A nanobody against a fibronectin type-III domain of receptor-type tyrosine-protein phosphatase beta

The target is a fibronectin type-III domain of human receptor-type tyrosine-protein phosphatase beta, and the binder is a 114-residue nanobody. Every structure and every gain or loss described here is a computational estimate, not a measurement.

Target sequence: KVANLEANNNGRMRSLVVSWSPPAGDWEQYRILLFNDSVVLLNITVGKEETQYVMDDTGLVPGRQYEVEVIVESGNLKNSERCQGRTVPLAVL

Starting design: DVQLQESGGGLVQAGGSLRLSCAASGSLSDFNIVGWWRQAPGKEREFVARIDQNGQELLADSVKGRFTISIDSAENTLALQMNRLKPEDTAVYYCFAERRSKYWGQGTQVTVSS

Predicted starting complex, target first:
Amino acid sequence: KVANLEANNNGRMRSLVVSWSPPAGDWEQYRILLFNDSVVLLNITVGKEETQYVMDDTGLVPGRQYEVEVIVESGNLKNSERCQGRTVPLAVL
Amino acid sequence: DVQLQESGGGLVQAGGSLRLSCAASGSLSDFNIVGWWRQAPGKEREFVARIDQNGQELLADSVKGRFTISIDSAENTLALQMNRLKPEDTAVYYCFAERRSKYWGQGTQVTVSS
């Protein structure tokens, strides 16, 4: 499982930067899931050398809360962590 | 190096339809995300639709129910079917693909007259 999983908006209305620390041991890849209200919006895999994934071209909505899950995959073995992130709302309230 | 080439743009009357295609020099299945963005004159680039490597689709609220995104694996093309077009859909439409790097096409003009 990964450590220090965060999803930060960095002041952006349509972006989240997902970051983490690598797990102990051996693994093959990460799978990243994005949820809004329990609906899966994104399901991708990234390489084991990655420690972040920038969601700035994935269609995020300003001011919306998302849940991110990062799954460490090694064959049939999987361990995951989840966090929440919220994009910055529109300036015109 | 990945090259993306859009086609299918043009002039159409409001209420009409167009189908955009995007051909890629590499396999589309190798990308995390493929999709479409658009930019109207004097405006920022706007998200339209995308599909990820596991088939999860997302369309912008402004086009839901009117636009459909799809991948033709046999032809290795990304398509955007645009129905019930409105003048506000007028823009240059860009094909987009991402893996480690982000790749953009040159754009194709779509003009919707009232």

Residues are numbered sequentially along each chain, not by an antibody scheme. The binder's CDR2 lies along the target strand from V40 to T45, with CDR1 alongside. CDR3 faces the target's Y53 and its acidic loop residues E50, D56 and D57, while the framework meets the target's D57 and G59. All mutations are in the binder. Each trial starts from the best design so far, and its mutations are kept only if the prediction improves.

1. The first trial is I33D/F96L. I33 in CDR1 rests against target L42 and T58, and F96 in CDR3 against target D57. Predicted affinity decreases sharply relative to the starting design, and the variant cannot be placed reliably. Aspartate probably suits the greasy surface of target L42 poorly, although the smaller side chain at 96 may contribute.

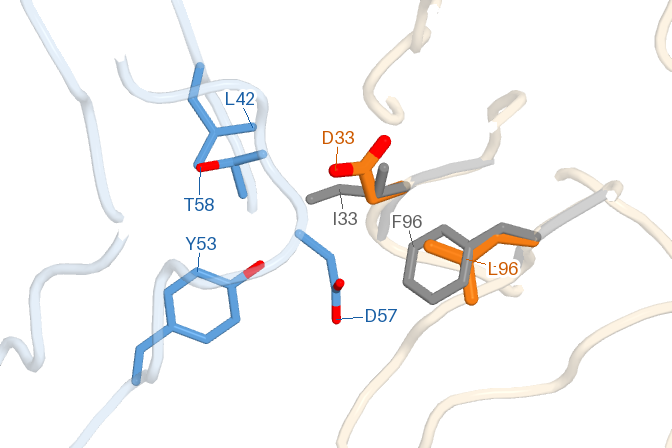
I33D/F96L laid onto the earlier design's pose near target L42, D57 and T58, with old side chains gray, new ones orange and target residues blue. The close-ups each come from a single predicted structure, whose polar contacts are dashed; the description keeps to bonds found in a majority of the models.

2. I33H/D52G pairs a histidine at 33 with a change in CDR2, where D52 lies against target L42, N43 and I44 and hydrogen-bonds to the N43 backbone. The outcome is a large predicted loss of binding, with no dependable pose. Glycine has no side chain to hold the strand, and histidine may fit badly where isoleucine sat.

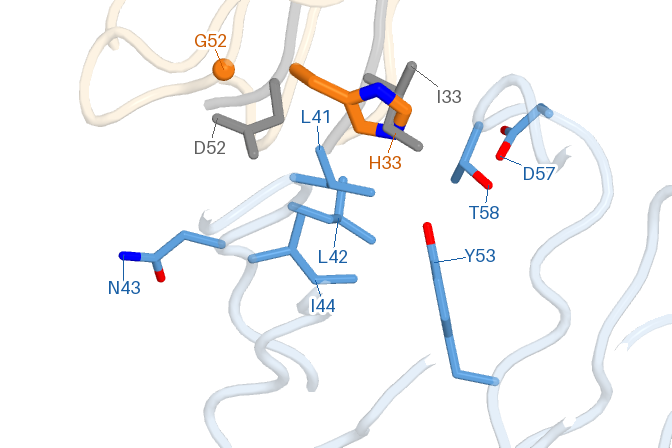
I33H/D52G beside target L42, N43, I44 and T58.

3. D52P/N54P replaces D52 together with N54, which hydrogen-bonds to both the backbone and the side chain of target N43. The prediction is for much weaker binding, and no convincing complex emerges. Proline lacks these polar groups and restricts the backbone, so the pair may also distort CDR2.

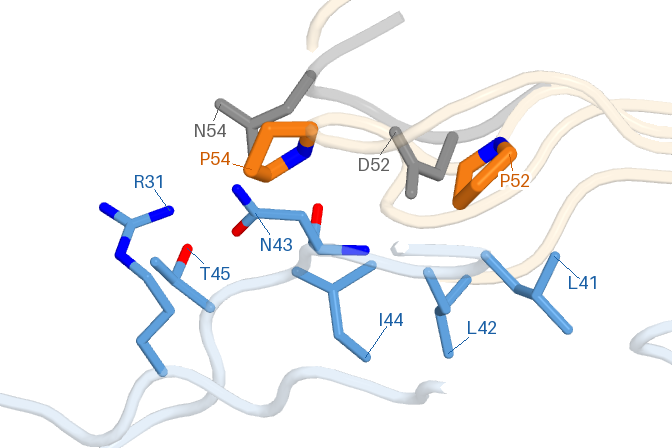
D52P/N54P laid onto the earlier design's pose near target L42, N43 and I44.

4. Q53F/N54K alters the tip of CDR2. Q53 touches target I44 and hydrogen-bonds to the backbone and side chain of target T45, while N54 holds target N43. In this mutant, modelled binding is greatly diminished and the pose is uncertain. Larger side chains probably cannot reproduce the close hydrogen bonding of the amides.

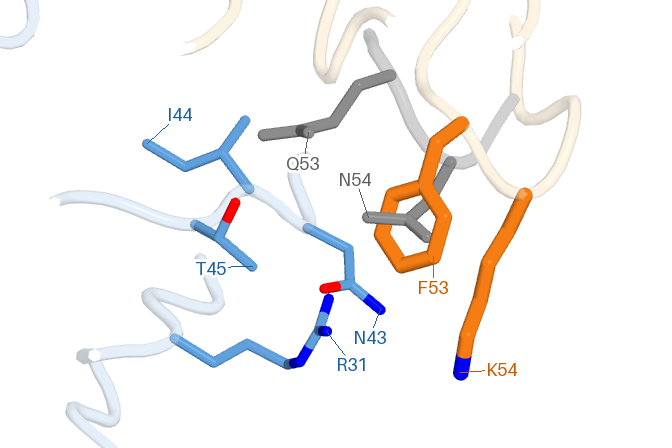
Q53F/N54K beside target N43, I44 and T45.

5. N32H/E98G changes CDR1 and CDR3. N32 touches target I44, and E98 hydrogen-bonds to target Y53 while lying near target D56 and D57. This binder is predicted to bind more tightly and becomes the best design so far. H32 keeps the I44 contact, lies against target Y53, and hydrogen-bonds to it and to the target's T45 backbone. G98 makes no lasting contact. Histidine's wider reach and relief from acid–acid repulsion are both plausible causes.

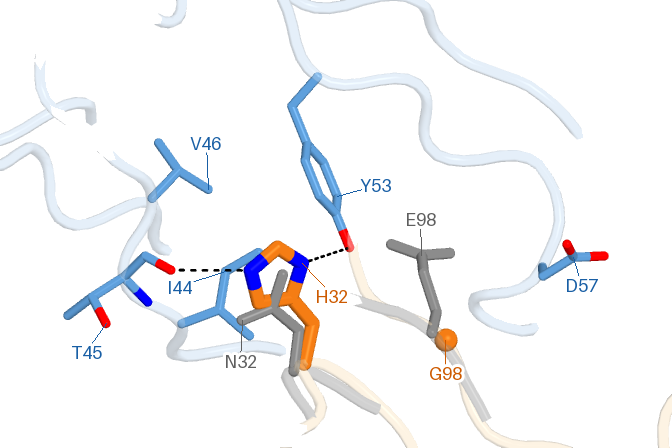
N32H/E98G beside target I44, T45, Y53 and D57.

6. I33V/Q53I shortens the side chain facing target L42 and T58 and replaces the glutamine bonded to target T45. Predicted affinity decreases against the best design so far. V33 only grazes its neighbours, and I53 touches target I44 without hydrogen-bonding to T45. Looser packing and lost polar pairing could each account for this.

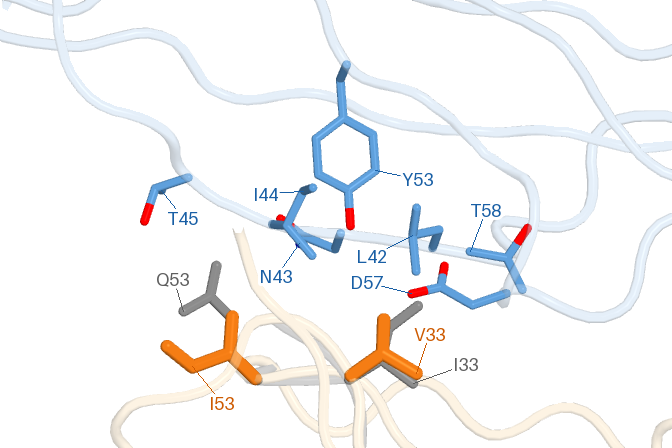
I33V/Q53I beside target L42, I44, T45 and T58.

7. H32M/R50V exchanges the histidine at target I44, T45 and Y53, and the CDR2 arginine that hydrogen-bonds to the backbone of target L41 and T58. The outcome is a large predicted loss, without a trustworthy pose. Neither new side chain can donate a hydrogen bond, which likely weakens both attachments.

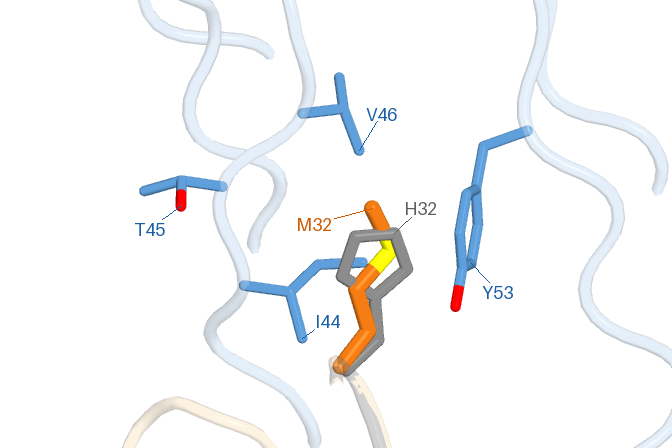
H32M laid onto the earlier design's pose near target I44, T45 and Y53.

8. H32Q/D52R/F96R changes residues that contact target Y53, the target strand around N43, and target D57, respectively. Binding is expected to fall steeply, and the complex has no well-defined arrangement. Arginine may be too long for the close fit at 52, but the effects cannot be separated.

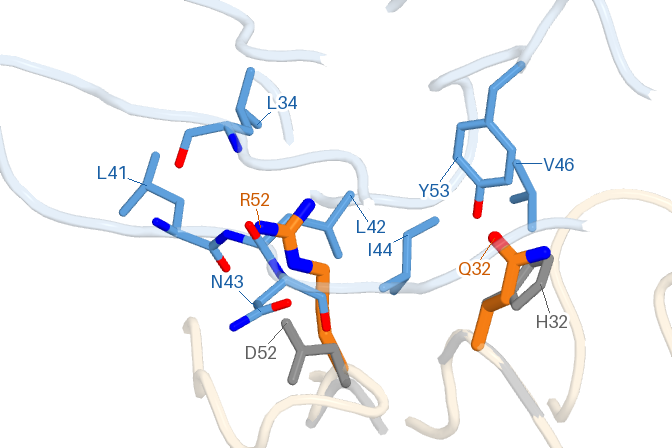
D52R and H32Q laid onto the earlier design's pose near target L42, N43, I44 and Y53.

9. Q53N/G98K/K102T shortens the amide bonded to target T45, adds a side chain at the contact-free position 98, and replaces a lysine salt-bridged to target D56 and D57. Predicted binding is enhanced, and all three mutations are carried forward. K98 forms a salt bridge with target D56, hydrogen-bonds to the target's V54 backbone, and lies against its Y53 and T58. T102 hydrogen-bonds to target D57, and N53 keeps the bond to the target's T45 backbone, though H32 loses its own. The positive charge may be better placed at 98 than at 102.

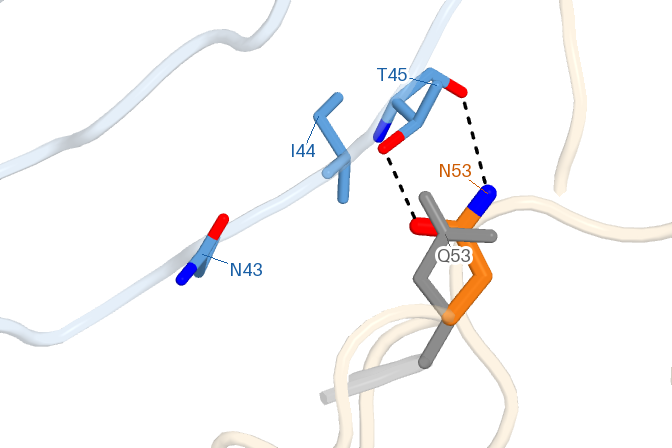
Q53N beside target N43, I44 and T45.

10. In N54K/T102N, the outgoing N54 hydrogen-bonds to target N43 and T45, and T102 to target D57. The variant is predicted to bind far more loosely and finds no reliable pose. Lysine at 54 also accompanied a large loss in trial 4, making it the likelier cause, though it is not tested alone.

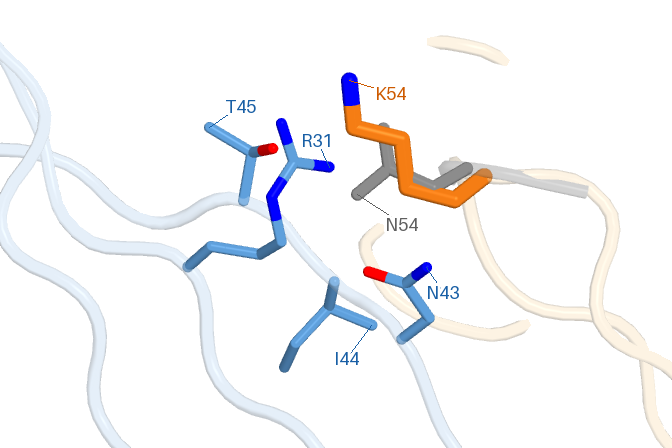
N54K beside target R31, N43 and T45.

11. F31Y/Q56L combines a CDR1 position lacking steady target contact with a CDR2 position where glutamine covers target V40, L41 and L42 and hydrogen-bonds to the V40 backbone. Predicted affinity increases, so both mutations are kept. L56 gives up the hydrogen bond but covers the same residues and target N43, while Y31 remains out of steady contact. Leucine plausibly suits this hydrophobic stretch, although an indirect effect of Y31 is possible.

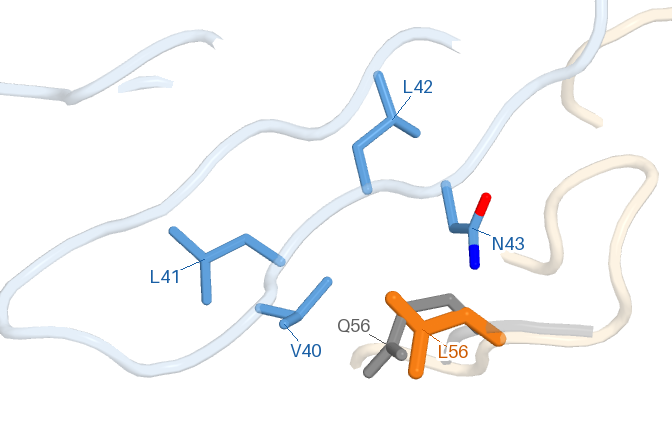
Q56L beside target V40, L41, L42 and N43.

12. R50K/L58V/K98H alters the arginine bridging target L41 and T58, a leucine that just brushes target L41, and the lysine paired with target D56. The outcome is a predicted loss of binding. K50 bonds only to the target's L41 backbone, and H98 keeps the bond to target V54 but lacks the salt bridge. V58 now rests on target L41, which apparently cannot make up for these losses.

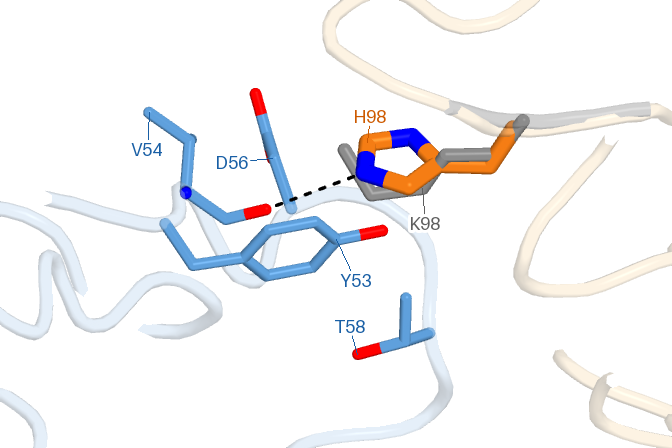
K98H beside target Y53, V54, D56 and T58.

13. R50Q/R100E replaces R50, with its bonds to the target backbone, and R100 in CDR3, which forms a salt bridge with target E50. The model indicates weaker binding. Q50 touches target T58 without hydrogen bonding, and E100 places a negative charge near the target's glutamate. Either change could explain the decline.

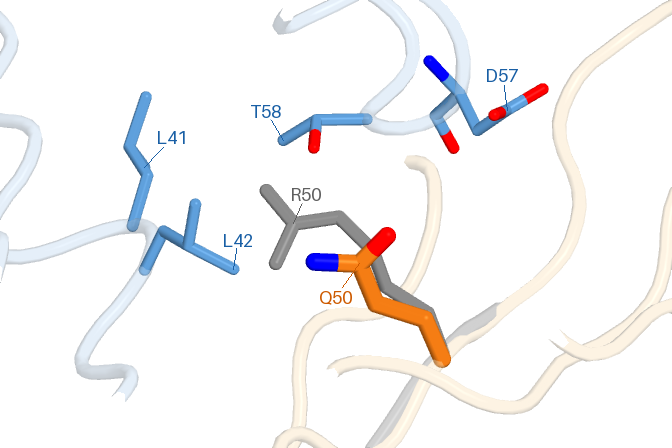
R50Q beside target L41, L42 and T58.

14. I33P/R100L changes I33, now resting on target L42 and I44, and the arginine paired with target E50. Predicted binding is greatly diminished. P33 touches target T58 instead, L100 scarcely reaches target E50, and the side-chain bond from H32 to target Y53 disappears. Proline may reshape CDR1, compounding the lost salt bridge.

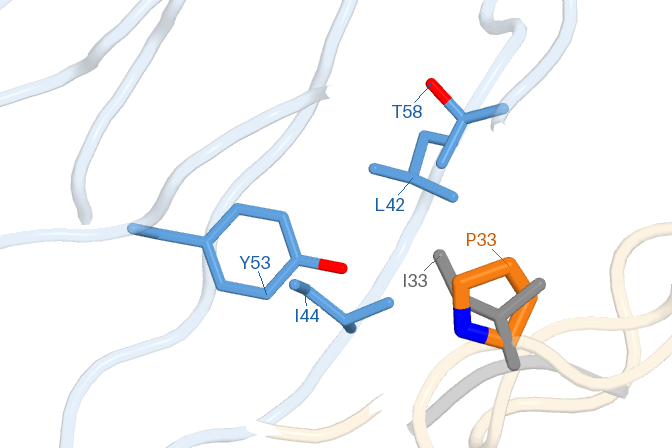
I33P beside target L42, I44, Y53 and T58.

15. D30S/H32N/K98Q changes D30, which has no steady target contact, along with H32, spanning target I44, V46 and Y53, and K98, paired with target D56. This binder is expected to bind far more loosely. S30 stays uninvolved, and N32 touches only target Y53. Q98 hydrogen-bonds to target Y53 and the D56 backbone but cannot form a salt bridge. Losing both the ring and the charge is the likely explanation.

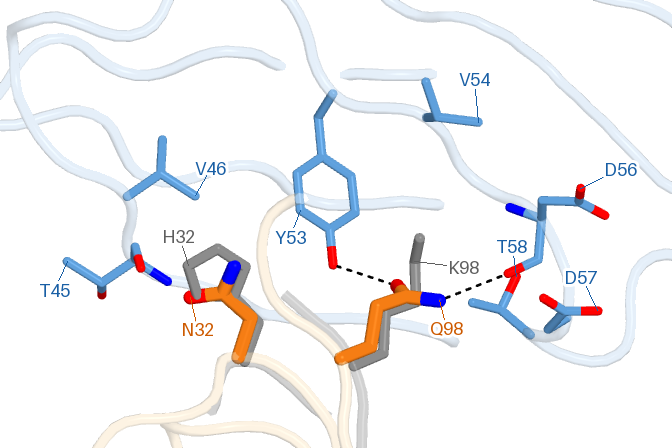
K98Q and H32N beside target V46, Y53 and D56.

16. I33L/L58A swaps the isoleucine on target L42 and I44 for its isomer and trims the leucine brushing target L41. Predicted affinity decreases. L33 touches target L42 and T58 instead of I44, A58 makes no lasting contact, and D52 loses touch with target L42. Side-chain shape at 33 may matter, though these small shifts do not settle the cause.

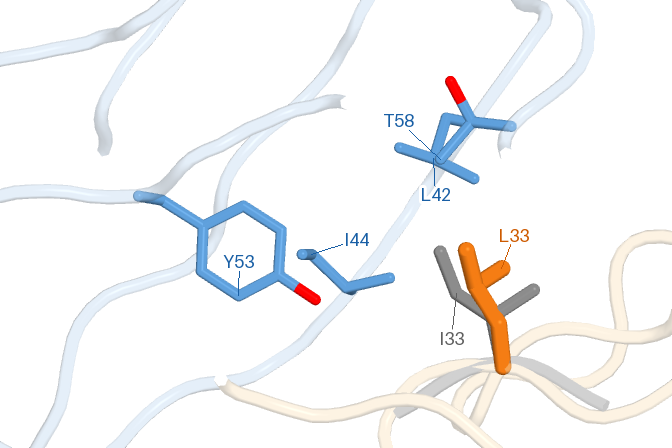
I33L beside target L42, I44 and T58.

17. L56M/T102I replaces the leucine covering target V40 to N43 and the threonine bonded to target D57. The outcome is a large predicted loss of binding. M56 no longer touches target L41 or L42, and I102 meets target D57 without a hydrogen bond. The salt bridge from framework E44 to target R14 also disappears. Both new residues are hydrophobic, which suggests that shape and polar pairing matter more than added greasiness.

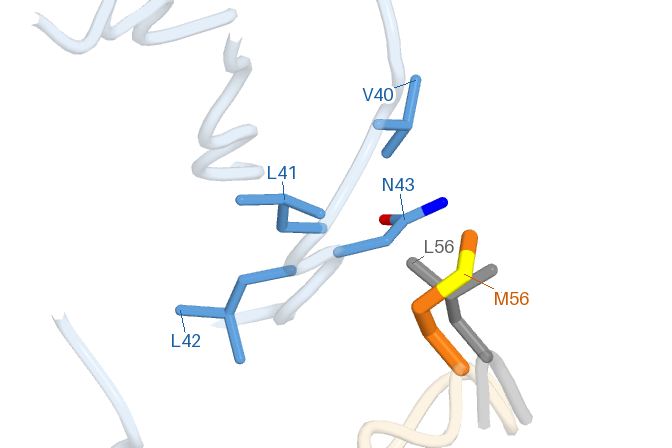
L56M beside target V40, L41, L42 and N43.

The best design overall comes from trial 11 and differs from the start by F31Y/N32H/Q53N/Q56L/E98K/K102T. It is predicted to bind far better than the starting design, with moderate confidence in the modelled interface.

Final design: DVQLQESGGGLVQAGGSLRLSCAASGSLSDYHIVGWWRQAPGKEREFVARIDNNGLELLADSVKGRFTISIDSAENTLALQMNRLKPEDTAVYYCFAKRRSTYWGQGTQVTVSS

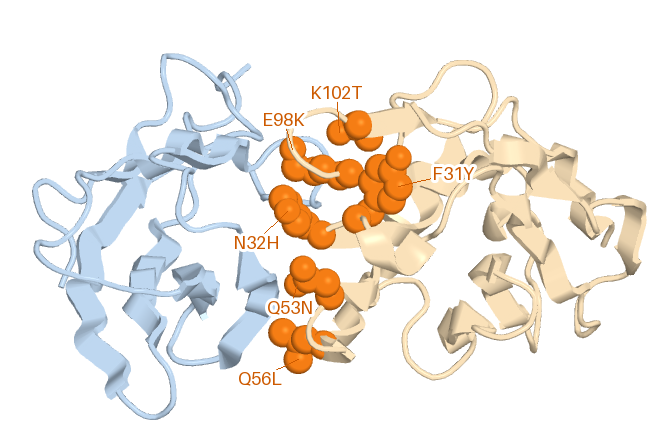
The final complex, with the target pale blue, the binder pale orange and side chains that differ from the start as orange spheres.

Because mutations were always made together, the preferences at single positions remain inferences. Along the target strand from V40 to T45, the predictions favor short polar binder residues, D52, N53 and N54, that hydrogen-bond to its backbone. They favor branched hydrophobic residues, I33 and L56, over the strand's nonpolar side chains. R50 links the backbone of target L41 and T58, and H32 spans target I44, V46 and Y53.

On the acidic side, the predictions favor binder K98 opposite target D56, R100 opposite target E50, and the hydroxyl of T102 at target D57. They disfavor acidic binder residues at 98 and 100, prolines at the tested CDR1 and CDR2 positions, and long basic side chains at 52 or 54. I33 and R50 are best retained, since every variant that replaces either is predicted to bind less well.